Biochemist: The target is a DUF1874 domain-containing protein from Bacillales: MKLALLNSLVMTGAGSYRAKELTLMEAKCLVRAYARVGDVESYIGHASTAIFLSSLLGIPVTVNRQRFRQHRNQPVVCFKLYDRVPEHKELHVQDLKTSAYAFFLLQKIE

The starting binder is an antibody Fv, numbered sequentially along each chain: VH: QVQLLESGGGLVQPGGSLRLSCAASGFTFSYYIMSWVRQAPGKGLEWVSGIDSDGSIPYYADSVKGRFTISRDNSKNTLYLQMNSLRAEDTAVYYCARDPFFFIPTFIFDYWGQGTLVTVSS VL: QSVLTQPPSASGTPGQRVTISCSGSSSNIGYDGVSWYQQLPGTAPKLLIYKDNKRASGVPDRFSGSKSGTSASLAISGLQSEDEADYYCSALDDKTSSAVFGGGTKLTVL

Computed backbone of the complex, before any changes:
């Protein structure tokens, strides 16, 4: 199964799910392990978010606006930004405190 | 530098119990799913049990459900297998094995220990 | 009795290409990736191939893997005497939510 990267913590279908909050280091380790073997799929719909996540995770994150539906046993890493950013301002890693965002591992059990 | 070292094997009568340990070093133990895989003498490999990175979710082969209990202590970098109601068919070398995809049970085993022999005999 | 079927033995001479087959079902090989392990006499298994065709770190490129439907194959080109070992295929079985192994193939280098 490939790892999907989302810009929200969302259940994309009926079922039983398990969510684990990840530190930035944990998210980097997990996502980079899958990226090394070419098994990361981005579902990030905005270029500014994709650029920010590329810098933050240290991997290329592409824009993809296709709908995503999580399958059983498919790992999903969700990025959630708590603070609003003005639409015309670029987001830079050095400008955000770690409390401004979170990563979650979302697994569909059923 | 990754090292896995099993211990606790030995000779036990049918119906008896043993506790296996696996000491881990050279990696961040709490990031990894861990498993036990066994090999009966002259036979092939059989997956026995696995446990998620924080120890909250165990997995068992049908052949050991209800008799074996997997656990881990991340503060001691140690994986455990409590084996109860042992049977002759449980006789095997038991290997500790690491799943390389952080937090995700992929059932791929990139590092193995040397194994510890469990013999169940009257 | 193993869930995945492998031939019990295989042989070749130095320099030859040999293949080892692994047959499974839609719930294991046809569901997710296949791994291959080498077990030298008196030693623990060593990961060779994972996710069908990815070589583990330090594995020579003369080892390769492939999958078609519910069957997989390990190929060893340029056979060497140190390749004499037991070889096991493995996969996730979705029905049992567990790992399953082949019965092993003993490779003899003549």
């Amino acid at each position: 199964m490939k790892l999907a990267l989302l810009n929200s913590l969302v259940m994309t279908g009926a079922g039983s799910y398990r969510a684990k909050e990840l530190t930035l280091m944990e998210a980097k380790c997990l996502v980079r392990a899958y990226a090394r073997v070419g098994d990361v799929e981005s579902y990030i719909g905005h270029a500014s978010t994709a650029i920010f996540l590329s810098s933050l995770l240290g991997i290329p994150v592409t824009v993809n606006r296709q709908r995503f539906r999580q399958h059983r046993n498919q790992p999903v890493v969700c990025f959630k930004l708590y603070d609003r950013v003005p639409e015309h301002k670029e987001l830079h890693v050095q400008d955000l405190k770690t409390s401004a965002y979170a990563f979650f591992l979302l697994q569909k059990i059923e | 530098q990754v090292q896995l070292l099993e211990s606790g094997g030995g000779l036990v009568q049918p119906g008896g119990s043993l506790r296996l340990s696996c000491a881990a070093s050279g990696f961040t133990f709490s990031y990894y799913i861990m498993s036990w895989v066994r090999q009966a003498p002259g036979k092939g490999l059989e997956w026995v049990s696995g446990i998620d990175s924080d120890g909250s979710i165990p997995y068992y082969a049908d052949s050991v459900k209800g008799r074996f209990t997997i656990s881990r202590d991340n503060s001691k970098n140690t994986l455990y297998l409590q084996m109860n109601s042992l049977r002759a068919e449980d006789t095997a070398v038991y290997y500790c094995a690491r799943d390389p995809f952080f937090f995700i049970p992929t059932f791929i085993f990139d590092y193995w220990g040397q194994g510890t022999l469990v013999t169940v005999s009257s | 009795q193993s869930v995945l079927t492998q031939p019990p033995s295989a042989s070749g001479t130095p320099g030859q290409r040999v293949t080892i087959s692994c047959s499974g079902s839609s719930s294991n090989i046809g569901y997710d990736g296949v791994s291959w392990y080498q077990q030298l006499p008196g030693t623990a298994p060593k990961l060779l191939i994972y996710k069908d065709n990815k070589r583990a770190s330090g594995v020579p490129d003369r080892f390769s893997g492939s999958k078609s439907g519910t069957s997989a194959s390990l190929a060893i080109s340029g056979l060497q005497s140190e390749d004499e070992a037991d070889y096991y295929c493995s996969a996730l079985d979705d029905k049992t939510s567990s790992a399953v192994f082949g019965g092993g193939t003993k490779l003899t280098v003549l």

Where is the site?

Structural biologist: It centers on a largely hydrophobic helical face, including C29, L30, A33, Y34 and V37, bordered by polar R18, K20, D39, R72 and N73. Residues labelled heavy or light are the antibody's; all others are the target's. Every structure and binding effect here is predicted, not measured.

Biochemist: The first step is heavy D54->W/heavy F102->P/light S98->R. Only the phenylalanine has steady contacts, with C29, L30 and A33. Should this count as a gain-of-binding variant?

Structural biologist: Yes, it gains predicted binding and becomes the running best. Heavy W54 lies against K20, which heavy F103 releases; heavy P102 retains C29 and L30; light R98 finds no steady partner. Tryptophan may cover the lysine's hydrocarbon stem while proline stiffens the loop, but their contributions aren't separated.

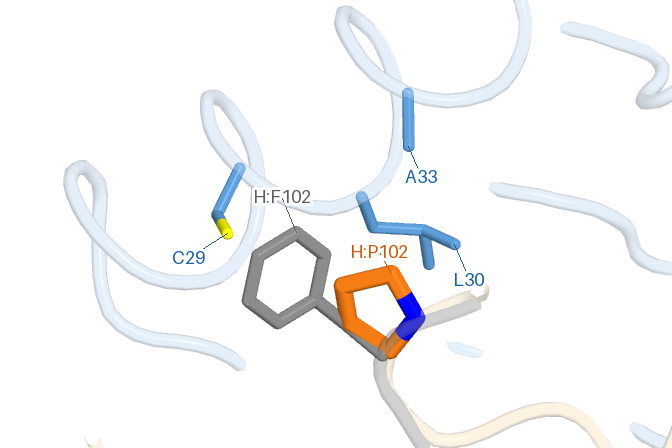
Heavy F102->P, with the old side chain gray, the new one orange, and target C29, L30 and A33 blue. In every panel, a dashed line is a polar contact in that particular model; only those that persist from model to model count as bonds in the text.

Biochemist: Heavy I104 touches P75 and L105. Tell me if heavy I104->V compromises binding.

Structural biologist: It doesn't; it strengthens predicted binding and is kept. Valine holds both contacts and adds L30, although light D94 loses its salt bridge to R72. The smaller side chain may settle more comfortably into this hydrophobic patch.

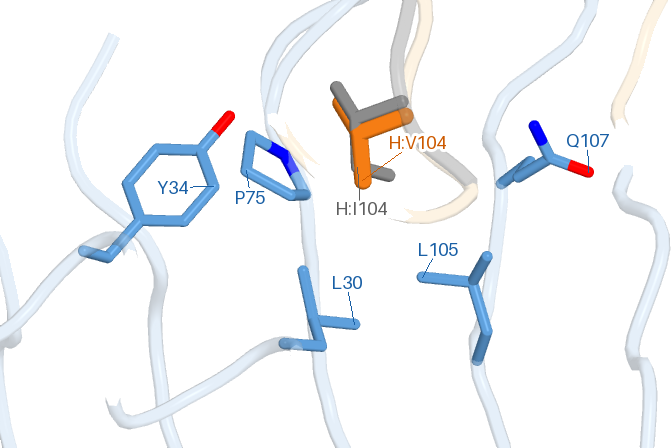
Heavy I104->V among target L30, Y34, P75, L105 and Q107.

Biochemist: Heavy I33 has no steady target contact. Would heavy I33->V loosen the antibody's grip?

Structural biologist: No, its modelled grip tightens, so this carries forward. Valine makes no steady contact either, but heavy S56 gains a hydrogen bond to R18, light K51 rests against D39, and light D94 regains its R72 salt bridge. The effect is presumably indirect.

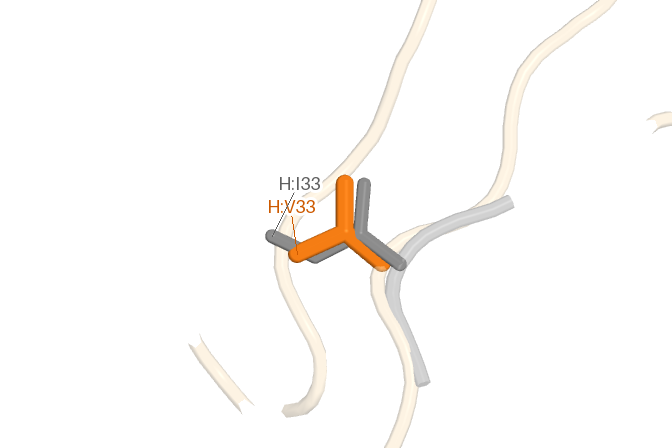
Heavy I33->V, with no target residue near enough to draw.

Biochemist: Next is heavy S56->V/heavy F103->Y/heavy T106->I. The serine bonds to R18, the phenylalanine meets L22, E26 and L30, and the threonine grazes Y34. Is this a gain in binding?

Structural biologist: No, predicted binding falls sharply, and no reliable pose emerges. Removing a hydrogen bond or pushing a hydroxyl into hydrophobic packing could each contribute.

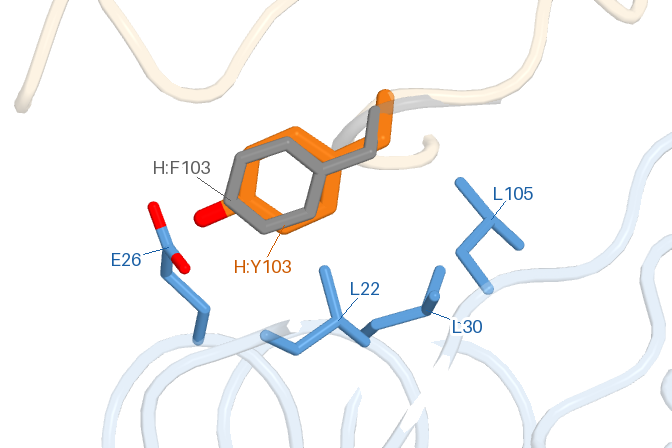
Heavy F103->Y beside target L22, E26, L30 and L105.

Biochemist: Heavy D52 forms a salt bridge with R18, heavy I57 leans on that arginine, and heavy P102 touches C29 and L30. Tell me if heavy D52->S/heavy I57->F/heavy P102->H compromises binding.

Structural biologist: Yes, predicted binding is severely compromised. The placement is too uncertain to assign contacts, though lost charge pairing and added bulk are plausible causes.

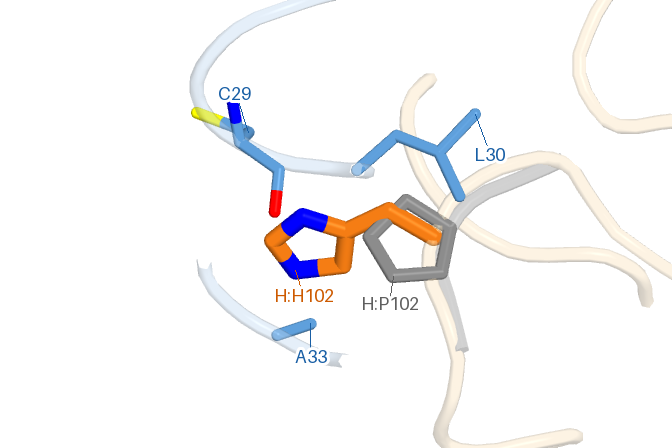
Heavy P102->H beside target C29, L30 and A33.

Biochemist: Heavy S56 bonds to R18, heavy F101 covers A33, Y34 and V37, and light D94 holds R72 by a salt bridge and a backbone hydrogen bond. Would heavy S56->Q/heavy F101->E/light D94->Q lose grip?

Structural biologist: Yes, its computed grip loosens greatly, with no dependable binding arrangement. A carboxylate probably suits that hydrophobic face poorly, but the other changes may share the blame.

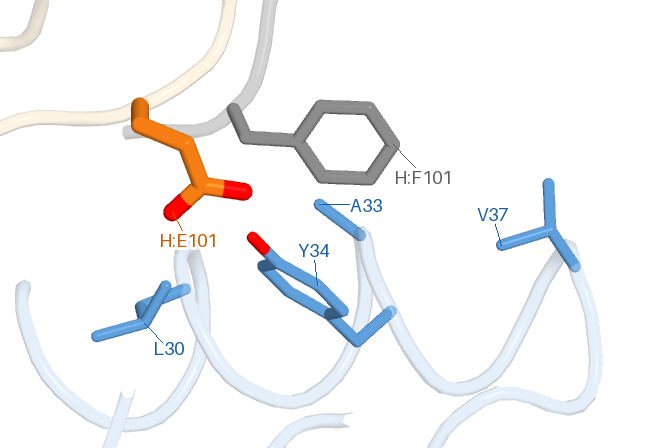
Heavy F101->E, laid onto the earlier design's pose, with target L30, A33, Y34 and V37.

Biochemist: Heavy F101->L alone replaces that ring over A33, Y34 and V37. Should it be considered a gain-of-binding variant?

Structural biologist: No, the predicted loss is large. Leucine reaches only Y34, light Y50 and light K51 both leave V37, and light K51 loses its hydrogen bond to the M1 backbone. Hydrophobicity alone seems insufficient; the broad ring may also help seat the light chain.

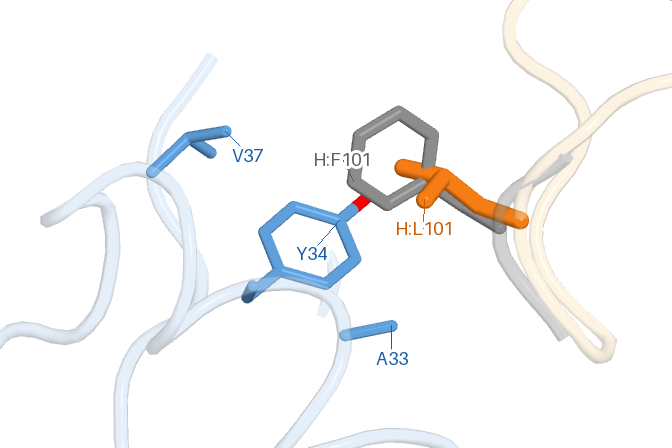
Heavy F101->L beside target A33, Y34 and V37.

Biochemist: Heavy D52 pairs with R18. Tell me if heavy D52->Q compromises binding.

Structural biologist: Yes, badly, in the prediction. The antibody shifts, glutamine merely brushes Q107, and hydrogen bonds from heavy S56 to R18 and light Y31 to N73 disappear. The short, charged aspartate likely anchors this edge.

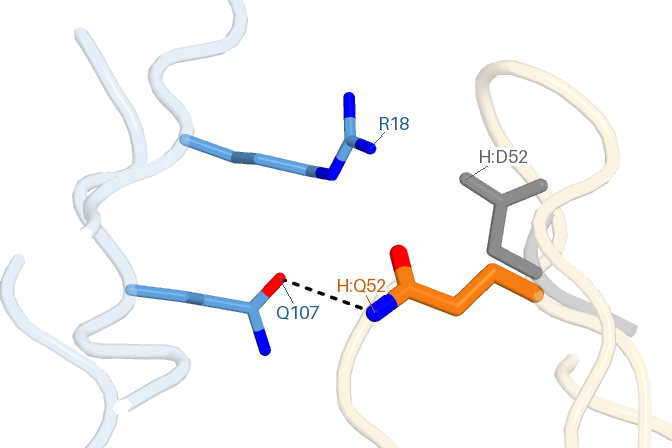
Heavy D52->Q with target R18 and Q107.

Biochemist: Take heavy S56->G/heavy P102->Q/light K54->Y. The serine bonds to R18, the proline meets C29 and L30, and the lysine touches V37. Would this variant lose grip?

Structural biologist: Yes, its predicted grip is far looser. Light Y54 keeps V37 and hydrogen-bonds to its backbone, and heavy W54 gains L105. But glycine scarcely reaches R18, glutamine keeps only C29, heavy Y31 leaves C29, and the bonds from light Y31 to N73 and light K51 to M1 vanish. More flexible loops might explain these scattered losses.

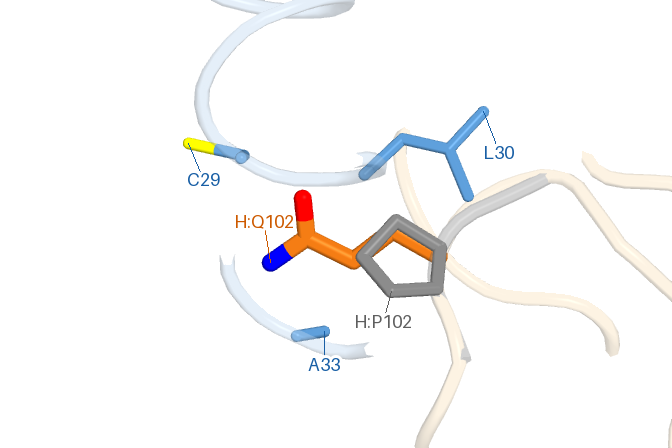
Heavy P102->Q beside target C29, L30 and A33.

Biochemist: Heavy D52 pairs with R18, heavy P102 meets C29 and L30, and light D32 hydrogen-bonds to the M1 backbone. Does heavy D52->G/heavy P102->N/light D32->T gain binding?

Structural biologist: No, computed binding drops steeply, leaving no trustworthy pose. Losing the R18 salt bridge is again a suspect, though this step doesn't isolate it.

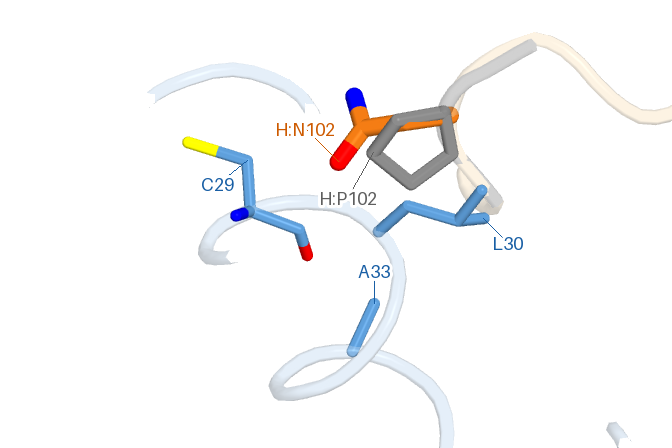
Heavy P102->N beside target C29, L30 and A33.

Biochemist: Heavy Y31 touches E26 and C29, heavy I57 touches R18, and heavy F103 spans L22, E26 and L30. Tell me if heavy Y31->W/heavy I57->P/heavy F103->L compromises binding.

Structural biologist: Yes, predicted binding is weaker. Tryptophan adds M25 and proline retains R18, but leucine keeps only E26. Heavy W54 gains L105, light S97 replaces light Y31 in bonding to N73, and heavy D52 loses its salt bridge. That loss and the leucine's reduced coverage may outweigh the additions.

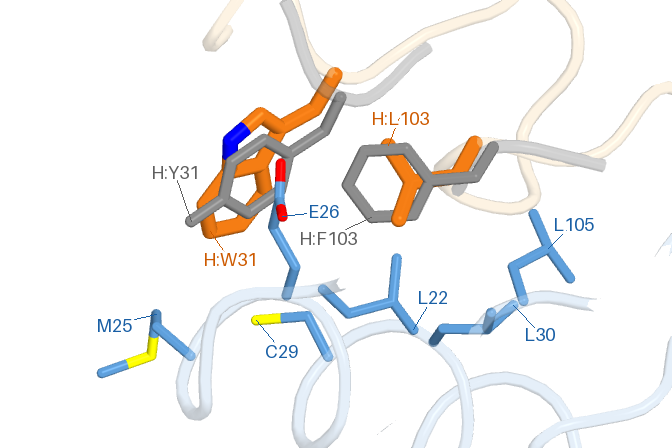
Heavy F103->L/heavy Y31->W with target L22, M25, E26, C29 and L30.

Biochemist: If heavy F101->S were made, replacing the ring on A33, Y34 and V37, would the antibody lose grip?

Structural biologist: Yes, its expected grip loosens drastically, and its position becomes uncertain. Serine is probably too small and polar to cover this patch.

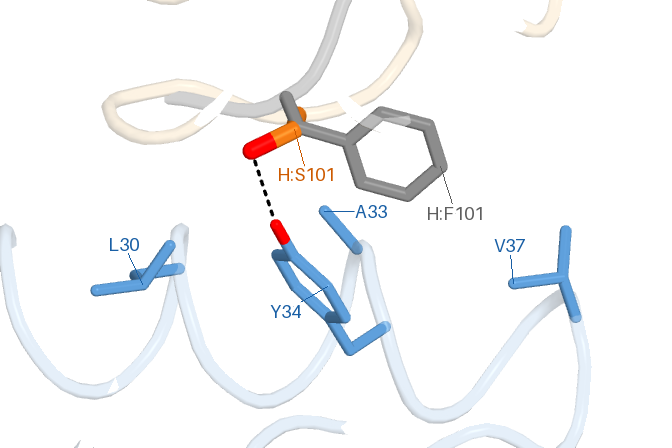
Heavy F101->S beside target L30, A33, Y34 and V37.

Biochemist: Heavy Y31 contacts E26 and C29, heavy P102 contacts C29 and L30, and light Y50, in the framework, contacts V37. Is heavy Y31->L/heavy P102->V/light Y50->N a gain-of-binding variant?

Structural biologist: No, it is predicted to bind far worse, without a credible pose. Removing both aromatic rings may uncover the helix, and valine may reshape the loop. The running best still comes from the third step.

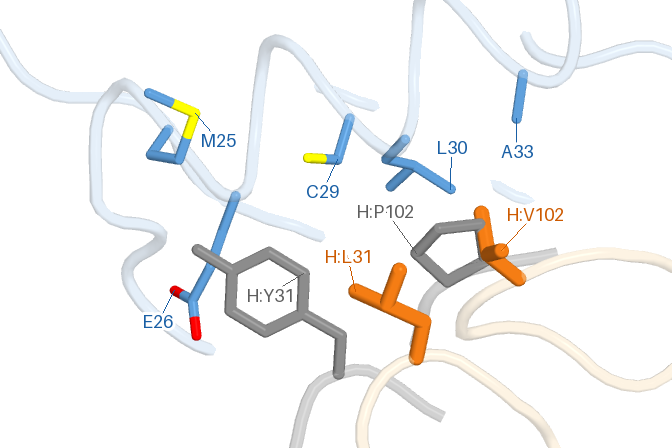
Heavy P102->V/heavy Y31->L with target M25, E26, C29, L30 and A33.

Biochemist: Heavy S56 bonds to R18, heavy P100 has no steady contact, and heavy P105 grazes Q107. Tell me if heavy S56->D/heavy P100->V/heavy P105->R compromises binding.

Structural biologist: It doesn't; it strengthens predicted binding and becomes the running best. Aspartate forms salt bridges with R18 and K20, arginine hydrogen-bonds to N73, and valine has no steady partner. Light K54 gains bonds to D39 and the V37 backbone, while light Y31 loses N73 and light K51 loses V37. Better charge matching plausibly helps, but no single change can claim the credit.

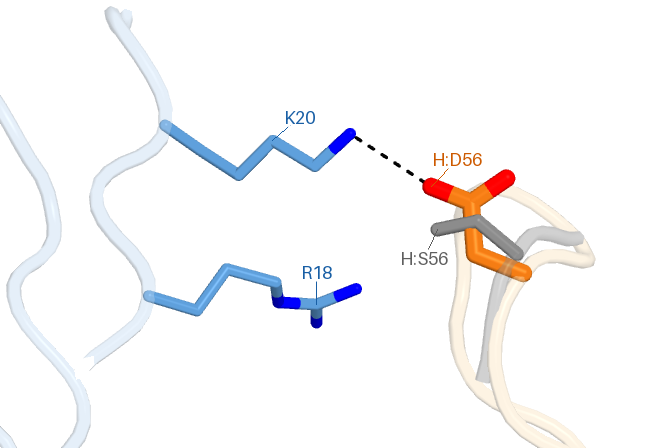
Heavy S56->D beside target R18 and K20.

Biochemist: Light D94 pairs with R72 and hydrogen-bonds to N73. Would light D94->E lose grip?

Structural biologist: No, its modelled grip stays about the same, and the running best stands. Glutamate trades those contacts for a backbone hydrogen bond with R72. Light S97 bonds to R72 and heavy W54 reaches L105, perhaps compensating.

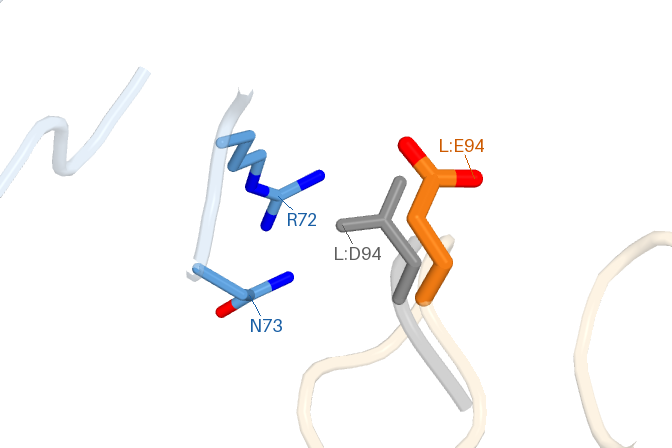
Light D94->E beside target R72 and N73.

Biochemist: Which design is best overall?

Structural biologist: The one carrying heavy I33->V/heavy D54->W/heavy S56->D/heavy P100->V/heavy F102->P/heavy I104->V/heavy P105->R/light S98->R. It is predicted to bind far better than the start, with a confidently modelled interface: VH: QVQLLESGGGLVQPGGSLRLSCAASGFTFSYYVMSWVRQAPGKGLEWVSGIDSWGDIPYYADSVKGRFTISRDNSKNTLYLQMNSLRAEDTAVYYCARDVFPFVRTFIFDYWGQGTLVTVSS VL: QSVLTQPPSASGTPGQRVTISCSGSSSNIGYDGVSWYQQLPGTAPKLLIYKDNKRASGVPDRFSGSKSGTSASLAISGLQSEDEADYYCSALDDKTSRAVFGGGTKLTVL

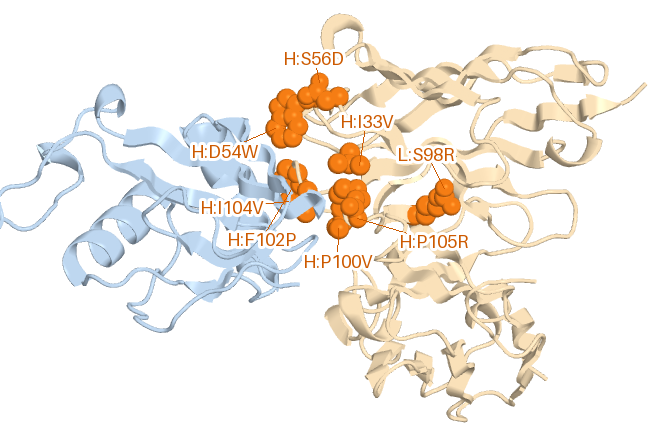
The final complex, with the target pale blue, the binder pale orange, and side chains that differ from the start as orange spheres.

Biochemist: What does this target want from a binder?

Structural biologist: The predictions favor a hydrophobic center in the third heavy-chain binding loop: phenylalanine at heavy 101 across A33, Y34 and V37, and compact valine at heavy 104 against L30 and P75. Heavy P102, heavy F103 and, from the first loop, heavy Y31 cover more of the helix, though their evidence comes from combined changes.

Around that center, they favor complementary charges. In the second heavy loop, heavy D52 and heavy D56 face the basic R18 and K20 patch, with packing from heavy W54 and heavy I57. Light K51 and light K54 pair with D39, heavy R105 bonds to N73, and either acid serves at light 94 near R72. Above all, they argue against shrinking or charging heavy F101 and against neutralizing heavy D52.